Designing an antibody Fv against a STAS domain-containing protein

The target, a STAS domain-containing protein from Alphaproteobacteria: MAEAADSRIVALPAIVDLDALDFVRDGLIEAVELGAVRVDASQVERVSTNALFMLVSAAETAKRNSVGFEISGASAPIKAAIDRLGLAHAFSGLMKG

The starting Fv: VH: EVQLVESGGGLVQPGGSLRLSCAASEFTLSNYVMSWVRQAPGKGLEWVSVIKFGSSTDYADSVKGRFTISRDNSKNTLYLQMNSLRAEDTGVYYCARSDDYGFAYWGQGTLVTVSS VL: DIQMTQSPSSLSASVGDRVTITCQASQDISKFLNWYQQKPGKAPKLLIFDASNLHTGVPSRFSASGSGTDFTFTISSLQPEDIATYYCHQDYGRTWTFGQGTRLEIK

Computed backbone of the complex, before any changes:
Amino acid sequence: MAEAADSRIVALPAIVDLDALDFVRDGLIEAVELGAVRVDASQVERVSTNALFMLVSAAETAKRNSVGFEISGASAPIKAAIDRLGLAHAFSGLMKG
Amino acid sequence: EVQLVESGGGLVQPGGSLRLSCAASEFTLSNYVMSWVRQAPGKGLEWVSVIKFGSSTDYADSVKGRFTISRDNSKNTLYLQMNSLRAEDTGVYYCARSDDYGFAYWGQGTLVTVSS
Amino acid sequence: DIQMTQSPSSLSASVGDRVTITCQASQDISKFLNWYQQKPGKAPKLLIFDASNLHTGVPSRFSASGSGTDFTFTISSLQPEDIATYYCHQDYGRTWTFGQGTRLEIK
């Protein structure tokens, strides 16, 4: 259970492409030292297919390293993009709030 | 270059069945979201069905329960099985590939005519 | 299904004119709206995706905007080769729909 001060919060921008996911990767590296990552998806207006795959990959990496990983505040556009691509099962258990 | 070639269209009686094929080349079909889109003569485009990542499928209400989209990865081929065909199913059927959003690649279509 | 209502259903304009076509969704679809051009006897061609992004190779005279329920497609200076039927298409969520189309003719 990640509490406030030990979590790394990574805010996704409105346009999420592969370049935007550098912040998620960097957050994972730092979170090995802090114990959890929370991805704030509340501002997302558009997300590419490859960016969604990278988020799934980041979550798997966190799991392998025993680091907590969650996506919080997911906007309607990112949820719709996940549904459009048939990835709801891949994001199951990652989505909070 | 990416190519999509539809086949299997033809004349069929109401209540009949037909299977359409779409052969894909220059890409692996299972790595993309694939759809069937149809167009009745002189009419607009109508989305019919989609097969997504993880083989999740969705259908337009007008065909749900009668049509089944599927794919055979070993043949790199998309299918549309059409059962209980009706006159309003007449049209040109396109297969289409989504890259990110939208249908960036289309076949040239195959004609299905449902008539007594 | 989400209904897409396209206006006008047909349009006649002169070369060089600014042409505007609108599309209205029956519910909020964010920016999940694409625009296509279809010439007689041909498959549709993607022009614009995600409401406003030009697809590769599409001339800059084509543009579009909108979010939510109201979307606009514009040809800034109509060319003879733009004679076609234009369609909007929503790909929000699980099931998708096209607008009825707008047939564009040159006077």

HC and LC mark residues of the binder's heavy and light chains, and all other residues belong to the target. Numbering is sequential along each chain and follows no antibody scheme.

The site combines a helical stretch from Pro77 to Leu85, the adjoining Gly86, the loop from Arg46 to Ser48, and the helical residues Thr49 and Phe53. At the start, HC CDR1 and CDR2 gather around Leu85, while HC CDR3 hydrogen-bonds to Val47 and Thr49. Aromatic LC residues cover the helix from Pro77 to Arg84, and salt bridges join LC Asp91 to Arg84 and LC Asp50 to Arg46.

All structures and outcomes here are computed, and none has been confirmed by measurement. Each step is compared with the parent sequence, the best design up to that point.

1. Q: With leucine in place of HC Gly54 and aspartate in place of LC Ser52, does the Fv gain or lose predicted affinity? A: It gains predicted affinity, and both changes enter the parent sequence. Neither old residue has a steady contact with the target. HC Leu54 now grazes Gly86, Leu87 and Ala90, and LC Asp52 just reaches Arg46. A hydrophobic group beside a nonpolar patch and an acid beside an arginine are both plausible matches, but their contributions cannot be separated here.

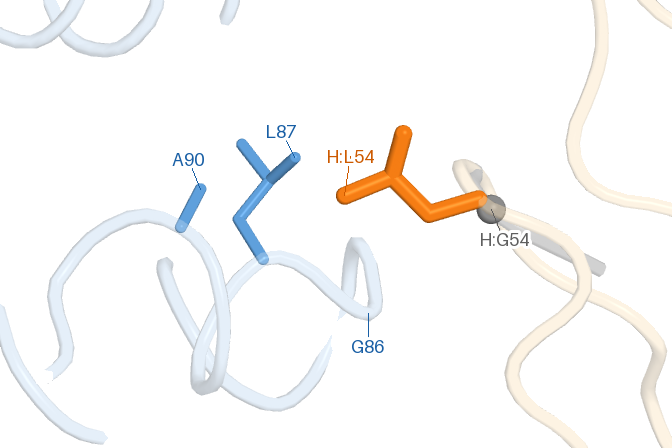
Leucine in place of HC Gly54 is shown near Gly86, Leu87 and Ala90, with the old residue gray, the new side chain orange and the target residues blue. Dashes in these pictures mark polar contacts in a single prediction; only those that persist from model to model count as bonds in the text.

2. Q: What is the expected effect on binding of leucine in place of HC Val33? A: It is expected to enhance binding greatly, and the change is kept. Valine rests against Leu85 alone, whereas leucine, one carbon larger, also reaches Arg84. The backbone of HC Asp99 gains a hydrogen bond to Arg84 as well. The longer side chain probably fills this space better while staying hydrophobic.

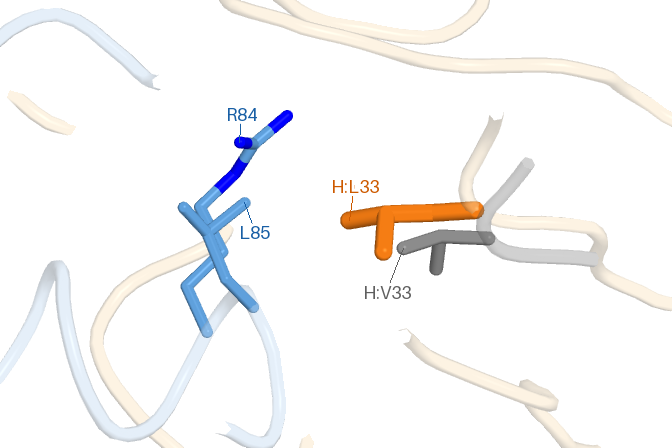
Leucine in place of HC Val33 is shown with Arg84 and Leu85.

3. Q: Can I put arginine in place of HC Tyr101 without losing predicted binding? A: No, binding is predicted to drop sharply, so tyrosine stays. In the parent sequence, this CDR3 residue hydrogen-bonds to Arg84 through its backbone. The variant cannot be placed reliably on the target. Arginine could make the same backbone bond, so the likelier causes are the missing ring or a new positive charge near Arg46 and Arg84.

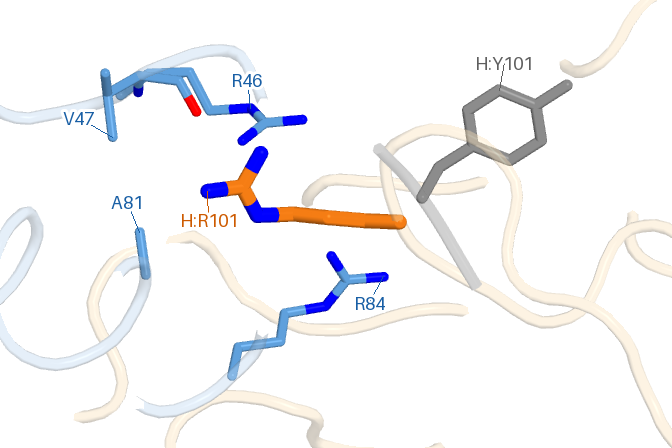
Arginine in place of HC Tyr101 is overlaid on the parent pose, with Arg46, Val47, Ala81 and Arg84.

4. Q: Is the variant with asparagine in place of HC Lys52 and serine in place of LC Gly93 an improvement? A: No, it is predicted to bind far worse and is set aside. HC Lys52 hydrogen-bonds to the Asp83 backbone and lies along Arg84, Leu85 and Gly86, while LC Gly93 shares a backbone-to-backbone hydrogen bond with Arg84. No dependable complex emerges for the variant. Asparagine may be too short, or serine may disturb a close backbone approach.

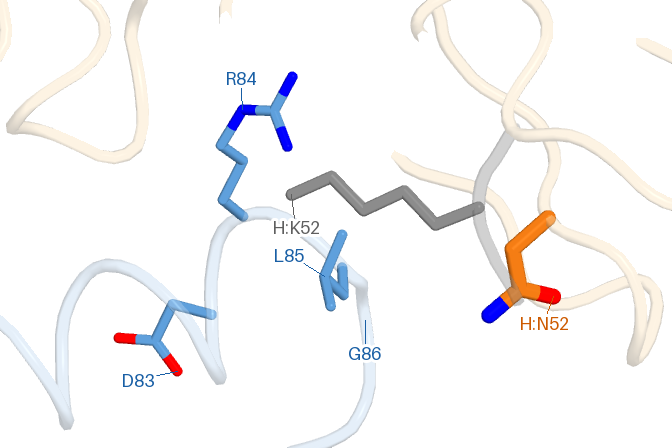
Asparagine in place of HC Lys52 is overlaid on the parent pose, with Asp83 through Gly86.

5. Q: Does threonine in place of LC Ala51 raise or lower predicted affinity? A: It lowers predicted affinity, so alanine remains. Alanine makes no lasting contact from this CDR2 position, and threonine only brushes Arg46. HC CDR3 rearranges its contacts: HC Asp99 loses its bond to Arg84, and HC Asp100 loses its packing against Ser48 and Thr49. In exchange, HC Asp100 and HC Tyr101 gain contacts with Arg84, and HC Tyr101 bonds to the Val47 backbone. This mixed picture does not clearly explain the loss.

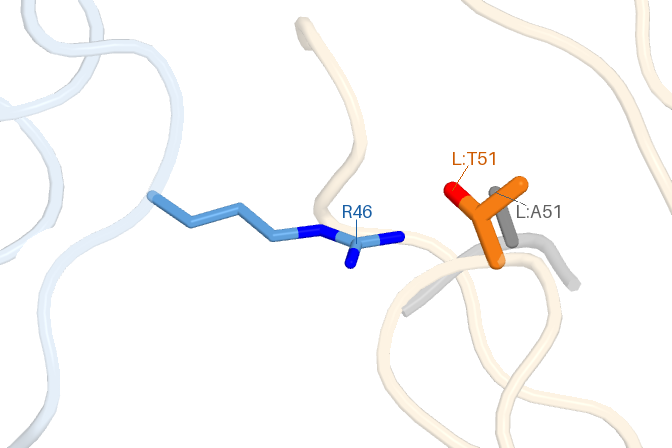
Threonine in place of LC Ala51 is shown beside Arg46.

6. Q: How is aspartate in place of HC Leu33 expected to affect binding? A: It is expected to diminish binding greatly, and leucine is retained. Leucine sits against Arg84 and Leu85, whereas the variant has no trustworthy bound position. An acid near Arg84 may look attractive, but burying a charge beside Leu85 probably costs more than it returns.

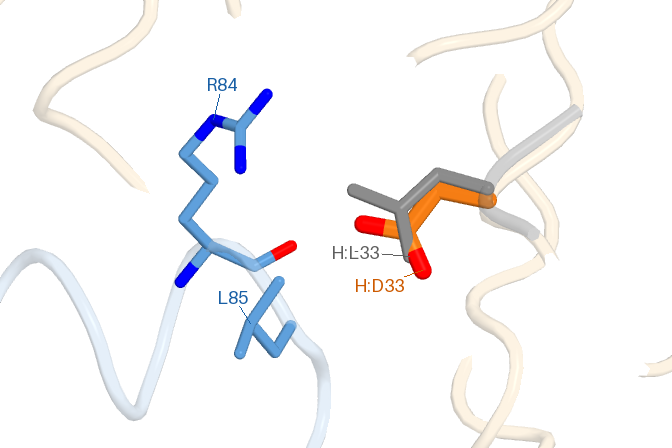
Aspartate in place of HC Leu33 is overlaid on the parent pose, with Arg84 and Leu85.

7. Q: Can I order aspartate in place of HC Leu54 and expect binding to hold? A: No, predicted binding falls steeply, and the parent sequence stands. By now HC Leu54 lies against Leu87, while aspartate meets Gly86 instead. LC Arg94 loses contact with Asp83, and the hydrogen bonds of HC CDR3 shift. The two side chains are similar in shape, which suggests that this patch prefers a nonpolar partner to a charged one.

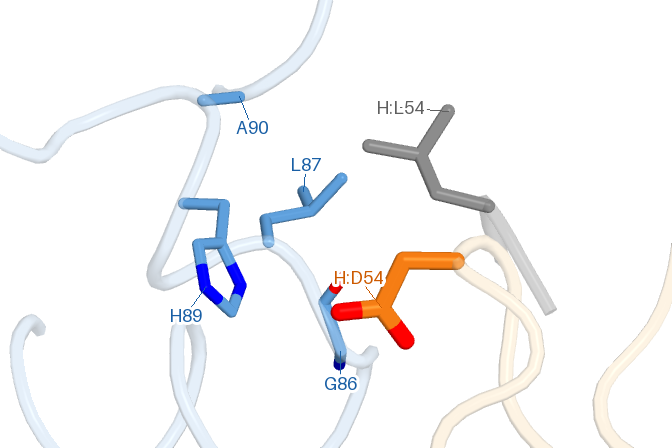
Aspartate in place of HC Leu54 is shown with Gly86, Leu87, His89 and Ala90.

8. Q: Does tyrosine in place of both HC Leu33 and HC Phe53 improve on the parent sequence? A: No, it is a large setback for predicted binding, and neither change is kept. HC Leu33 touches Arg84 and Leu85. HC Phe53 nestles against the target's Thr49, Phe53 and Leu85, with a backbone hydrogen bond to Leu85. The variant's placement is too uncertain to assign contacts. A ring may be too bulky at HC position 33, or the added hydroxyl may suit the largely nonpolar surroundings of HC position 53 poorly.

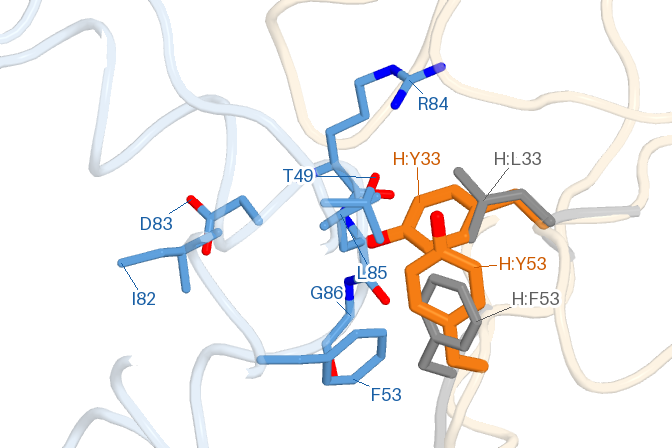
Tyrosines in place of HC Leu33 and HC Phe53 are overlaid on the parent pose, with the target's Thr49, Phe53 and Ile82 through Gly86.

9. Q: With glycine in place of HC Asp100, is predicted affinity gained or lost? A: Much predicted affinity is lost, so aspartate stays. This CDR3 residue fits against Ser48 and Thr49 and hydrogen-bonds to both the backbone and the side chain of Thr49. The variant finds no convincing pose. Glycine has no side chain to accept those bonds and may also loosen the loop.

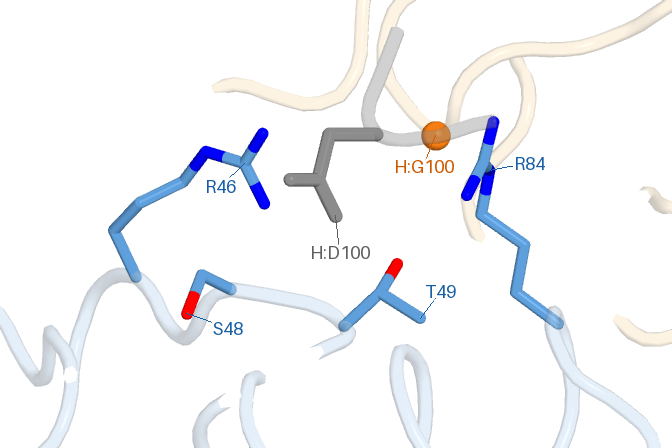
Glycine in place of HC Asp100 is overlaid on the parent pose, with Arg46, Ser48, Thr49 and Arg84.

10. Q: What should I expect from arginine in place of HC Lys52 together with tyrosine in place of LC Phe32? A: The pair is expected to weaken binding severely and is dropped. HC Lys52 spans Asp83 to Gly86, and LC Phe32 covers Pro77, Ala80, Ala81 and Arg84. Both changes look conservative, yet the modelled complex becomes unreliable. The broader tip of arginine or the hydroxyl of tyrosine could spoil a close fit, and this step cannot tell which.

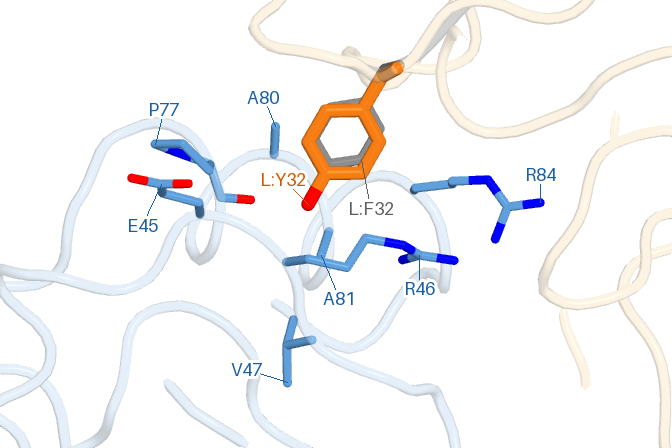
Tyrosine in place of LC Phe32 is overlaid on the parent pose, with Glu45 through Val47, Pro77, Ala80, Ala81 and Arg84.

11. Q: Can I use lysine in place of HC Leu33 at no cost to predicted binding? A: No, a large drop is predicted, and leucine is kept. Leucine's packing against Arg84 and Leu85 gives way to an uncertain pose. Lysine has a hydrocarbon stem, but its charged end is probably unwelcome between a leucine and another positive side chain.

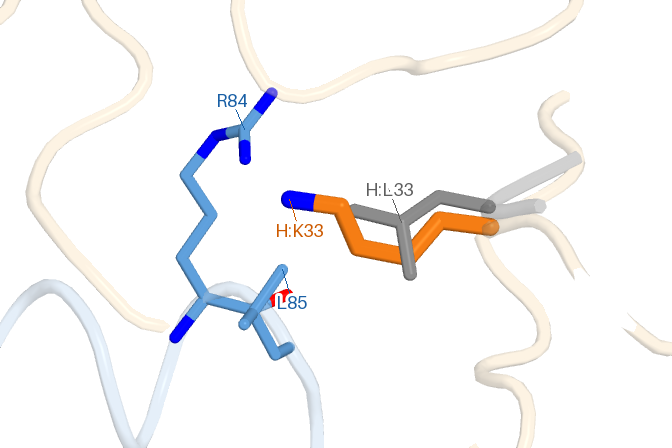
Lysine in place of HC Leu33 is overlaid on the parent pose, with Arg84 and Leu85.

12. Q: Is tyrosine in place of HC Lys52, with glycine in place of HC Ser56, an improvement? A: No, computed binding is far worse, and both changes are discarded. Both CDR2 residues touch Gly86 in the parent sequence, and the lysine also bonds to the Asp83 backbone. The variant yields no reliable contacts to compare. A rigid ring may fail to follow the lysine's path, and glycine may make the loop too flexible.

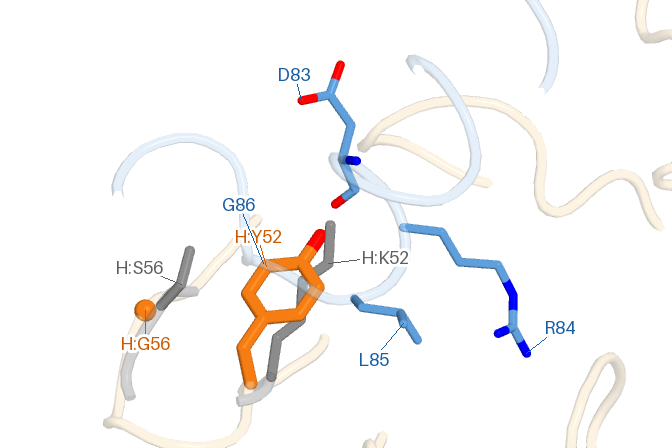
Tyrosine in place of HC Lys52 and glycine in place of HC Ser56 are overlaid on the parent pose, with Asp83 through Gly86.

13. Q: Does the variant with glutamate in place of HC Leu33 gain or lose predicted affinity? A: It loses predicted affinity by a wide margin and is not carried forward. Glutamate reaches farther than aspartate and could in principle pair with Arg84, but no credible pose appears. Since both signs of charge fare badly, leucine's contact with Arg84 and Leu85 is best read as hydrophobic packing.

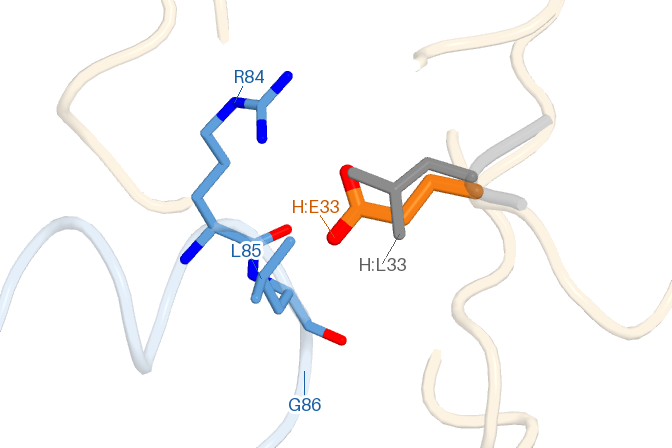
Glutamate in place of HC Leu33 is overlaid on the parent pose, with Arg84, Leu85 and Gly86.

14. Q: What is the expected effect of tyrosine in place of LC Lys31? A: It is expected to enhance binding, and it joins the parent sequence. The CDR1 lysine has no stable contact, whereas tyrosine lies against Glu45 and Arg46 and hydrogen-bonds to the Val47 backbone. LC Asp50 gains a backbone hydrogen bond to Arg46 and a salt bridge with Arg84. Meanwhile HC Leu33 and HC Asp99 let go of Arg84, and HC Phe53 leaves Thr49. The new loop contacts, perhaps helped by removing a positive charge near Arg46, appear to outweigh these losses.

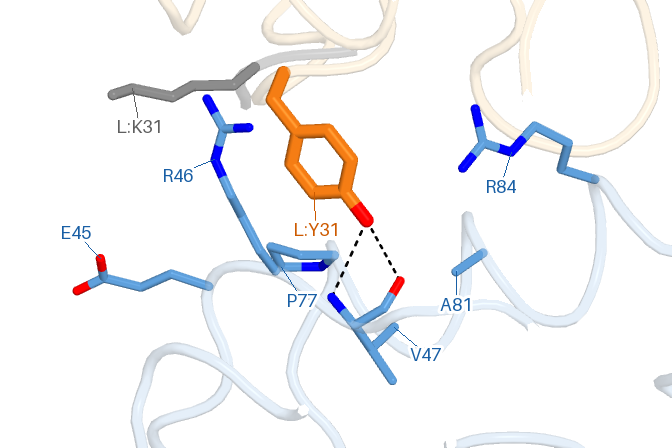
Tyrosine in place of LC Lys31 is shown with Glu45 through Val47, Pro77, Ala81 and Arg84.

15. Q: Can I order arginine in place of LC Tyr31 and glutamine in place of LC Tyr92 without losing predicted binding? A: No, binding is predicted to fall greatly, so both tyrosines remain. LC Tyr31 holds the loop from Glu45 to Val47, and LC Tyr92 rests on Ala80. The variant cannot be positioned with confidence. Repulsion from Arg46 and the loss of either ring are all possible causes.

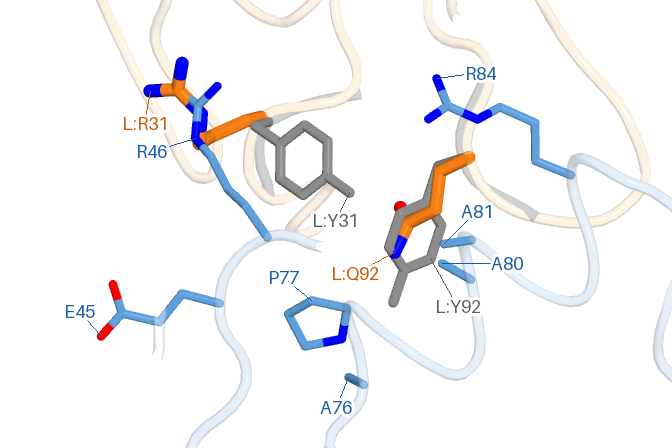
Arginine in place of LC Tyr31 and glutamine in place of LC Tyr92 are overlaid on the parent pose, with target residues including Glu45, Arg46, Ala80 and Arg84.

The best design comes from step 14. It carries HC Leu33, HC Leu54, LC Tyr31 and LC Asp52, has a confidently modelled interface, and is predicted to bind far better than the starting Fv.

Its sequence: VH: EVQLVESGGGLVQPGGSLRLSCAASEFTLSNYLMSWVRQAPGKGLEWVSVIKFLSSTDYADSVKGRFTISRDNSKNTLYLQMNSLRAEDTGVYYCARSDDYGFAYWGQGTLVTVSS VL: DIQMTQSPSSLSASVGDRVTITCQASQDISYFLNWYQQKPGKAPKLLIFDADNLHTGVPSRFSASGSGTDFTFTISSLQPEDIATYYCHQDYGRTWTFGQGTRLEIK

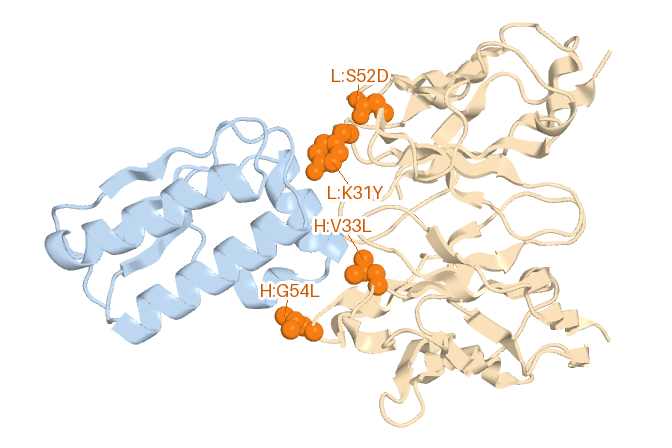
The whole final complex is shown with the target pale blue, the binder pale orange and the side chains that differ from the start as orange spheres.

What does this target want from a binder? The predictions favor acids and aromatic rings around its arginines. In the final model, Arg84 forms salt bridges with LC Asp50 and LC Asp91, is flanked by LC Phe32, LC Trp96 and HC Tyr101, and bonds to the backbone of LC Gly93. Arg46 pairs with LC Asp52 and lies against LC Tyr31, which also bonds to the Val47 backbone.

Around Leu85 and Leu87, the predictions favor hydrophobic side chains: leucine at HC positions 33 and 54, alongside HC Phe53. HC Lys52 seems worth keeping for its reach to the Asp83 backbone, although it is never changed alone. HC Asp100 is strongly preferred to glycine, even though its earlier Thr49 contacts do not appear in the final model.

The predictions argue against either charge at HC position 33, aspartate at HC position 54, arginine at HC position 101 and threonine at LC position 51. Tyrosine in place of HC Phe53 or LC Phe32 also calls for caution, though that evidence comes only from paired changes.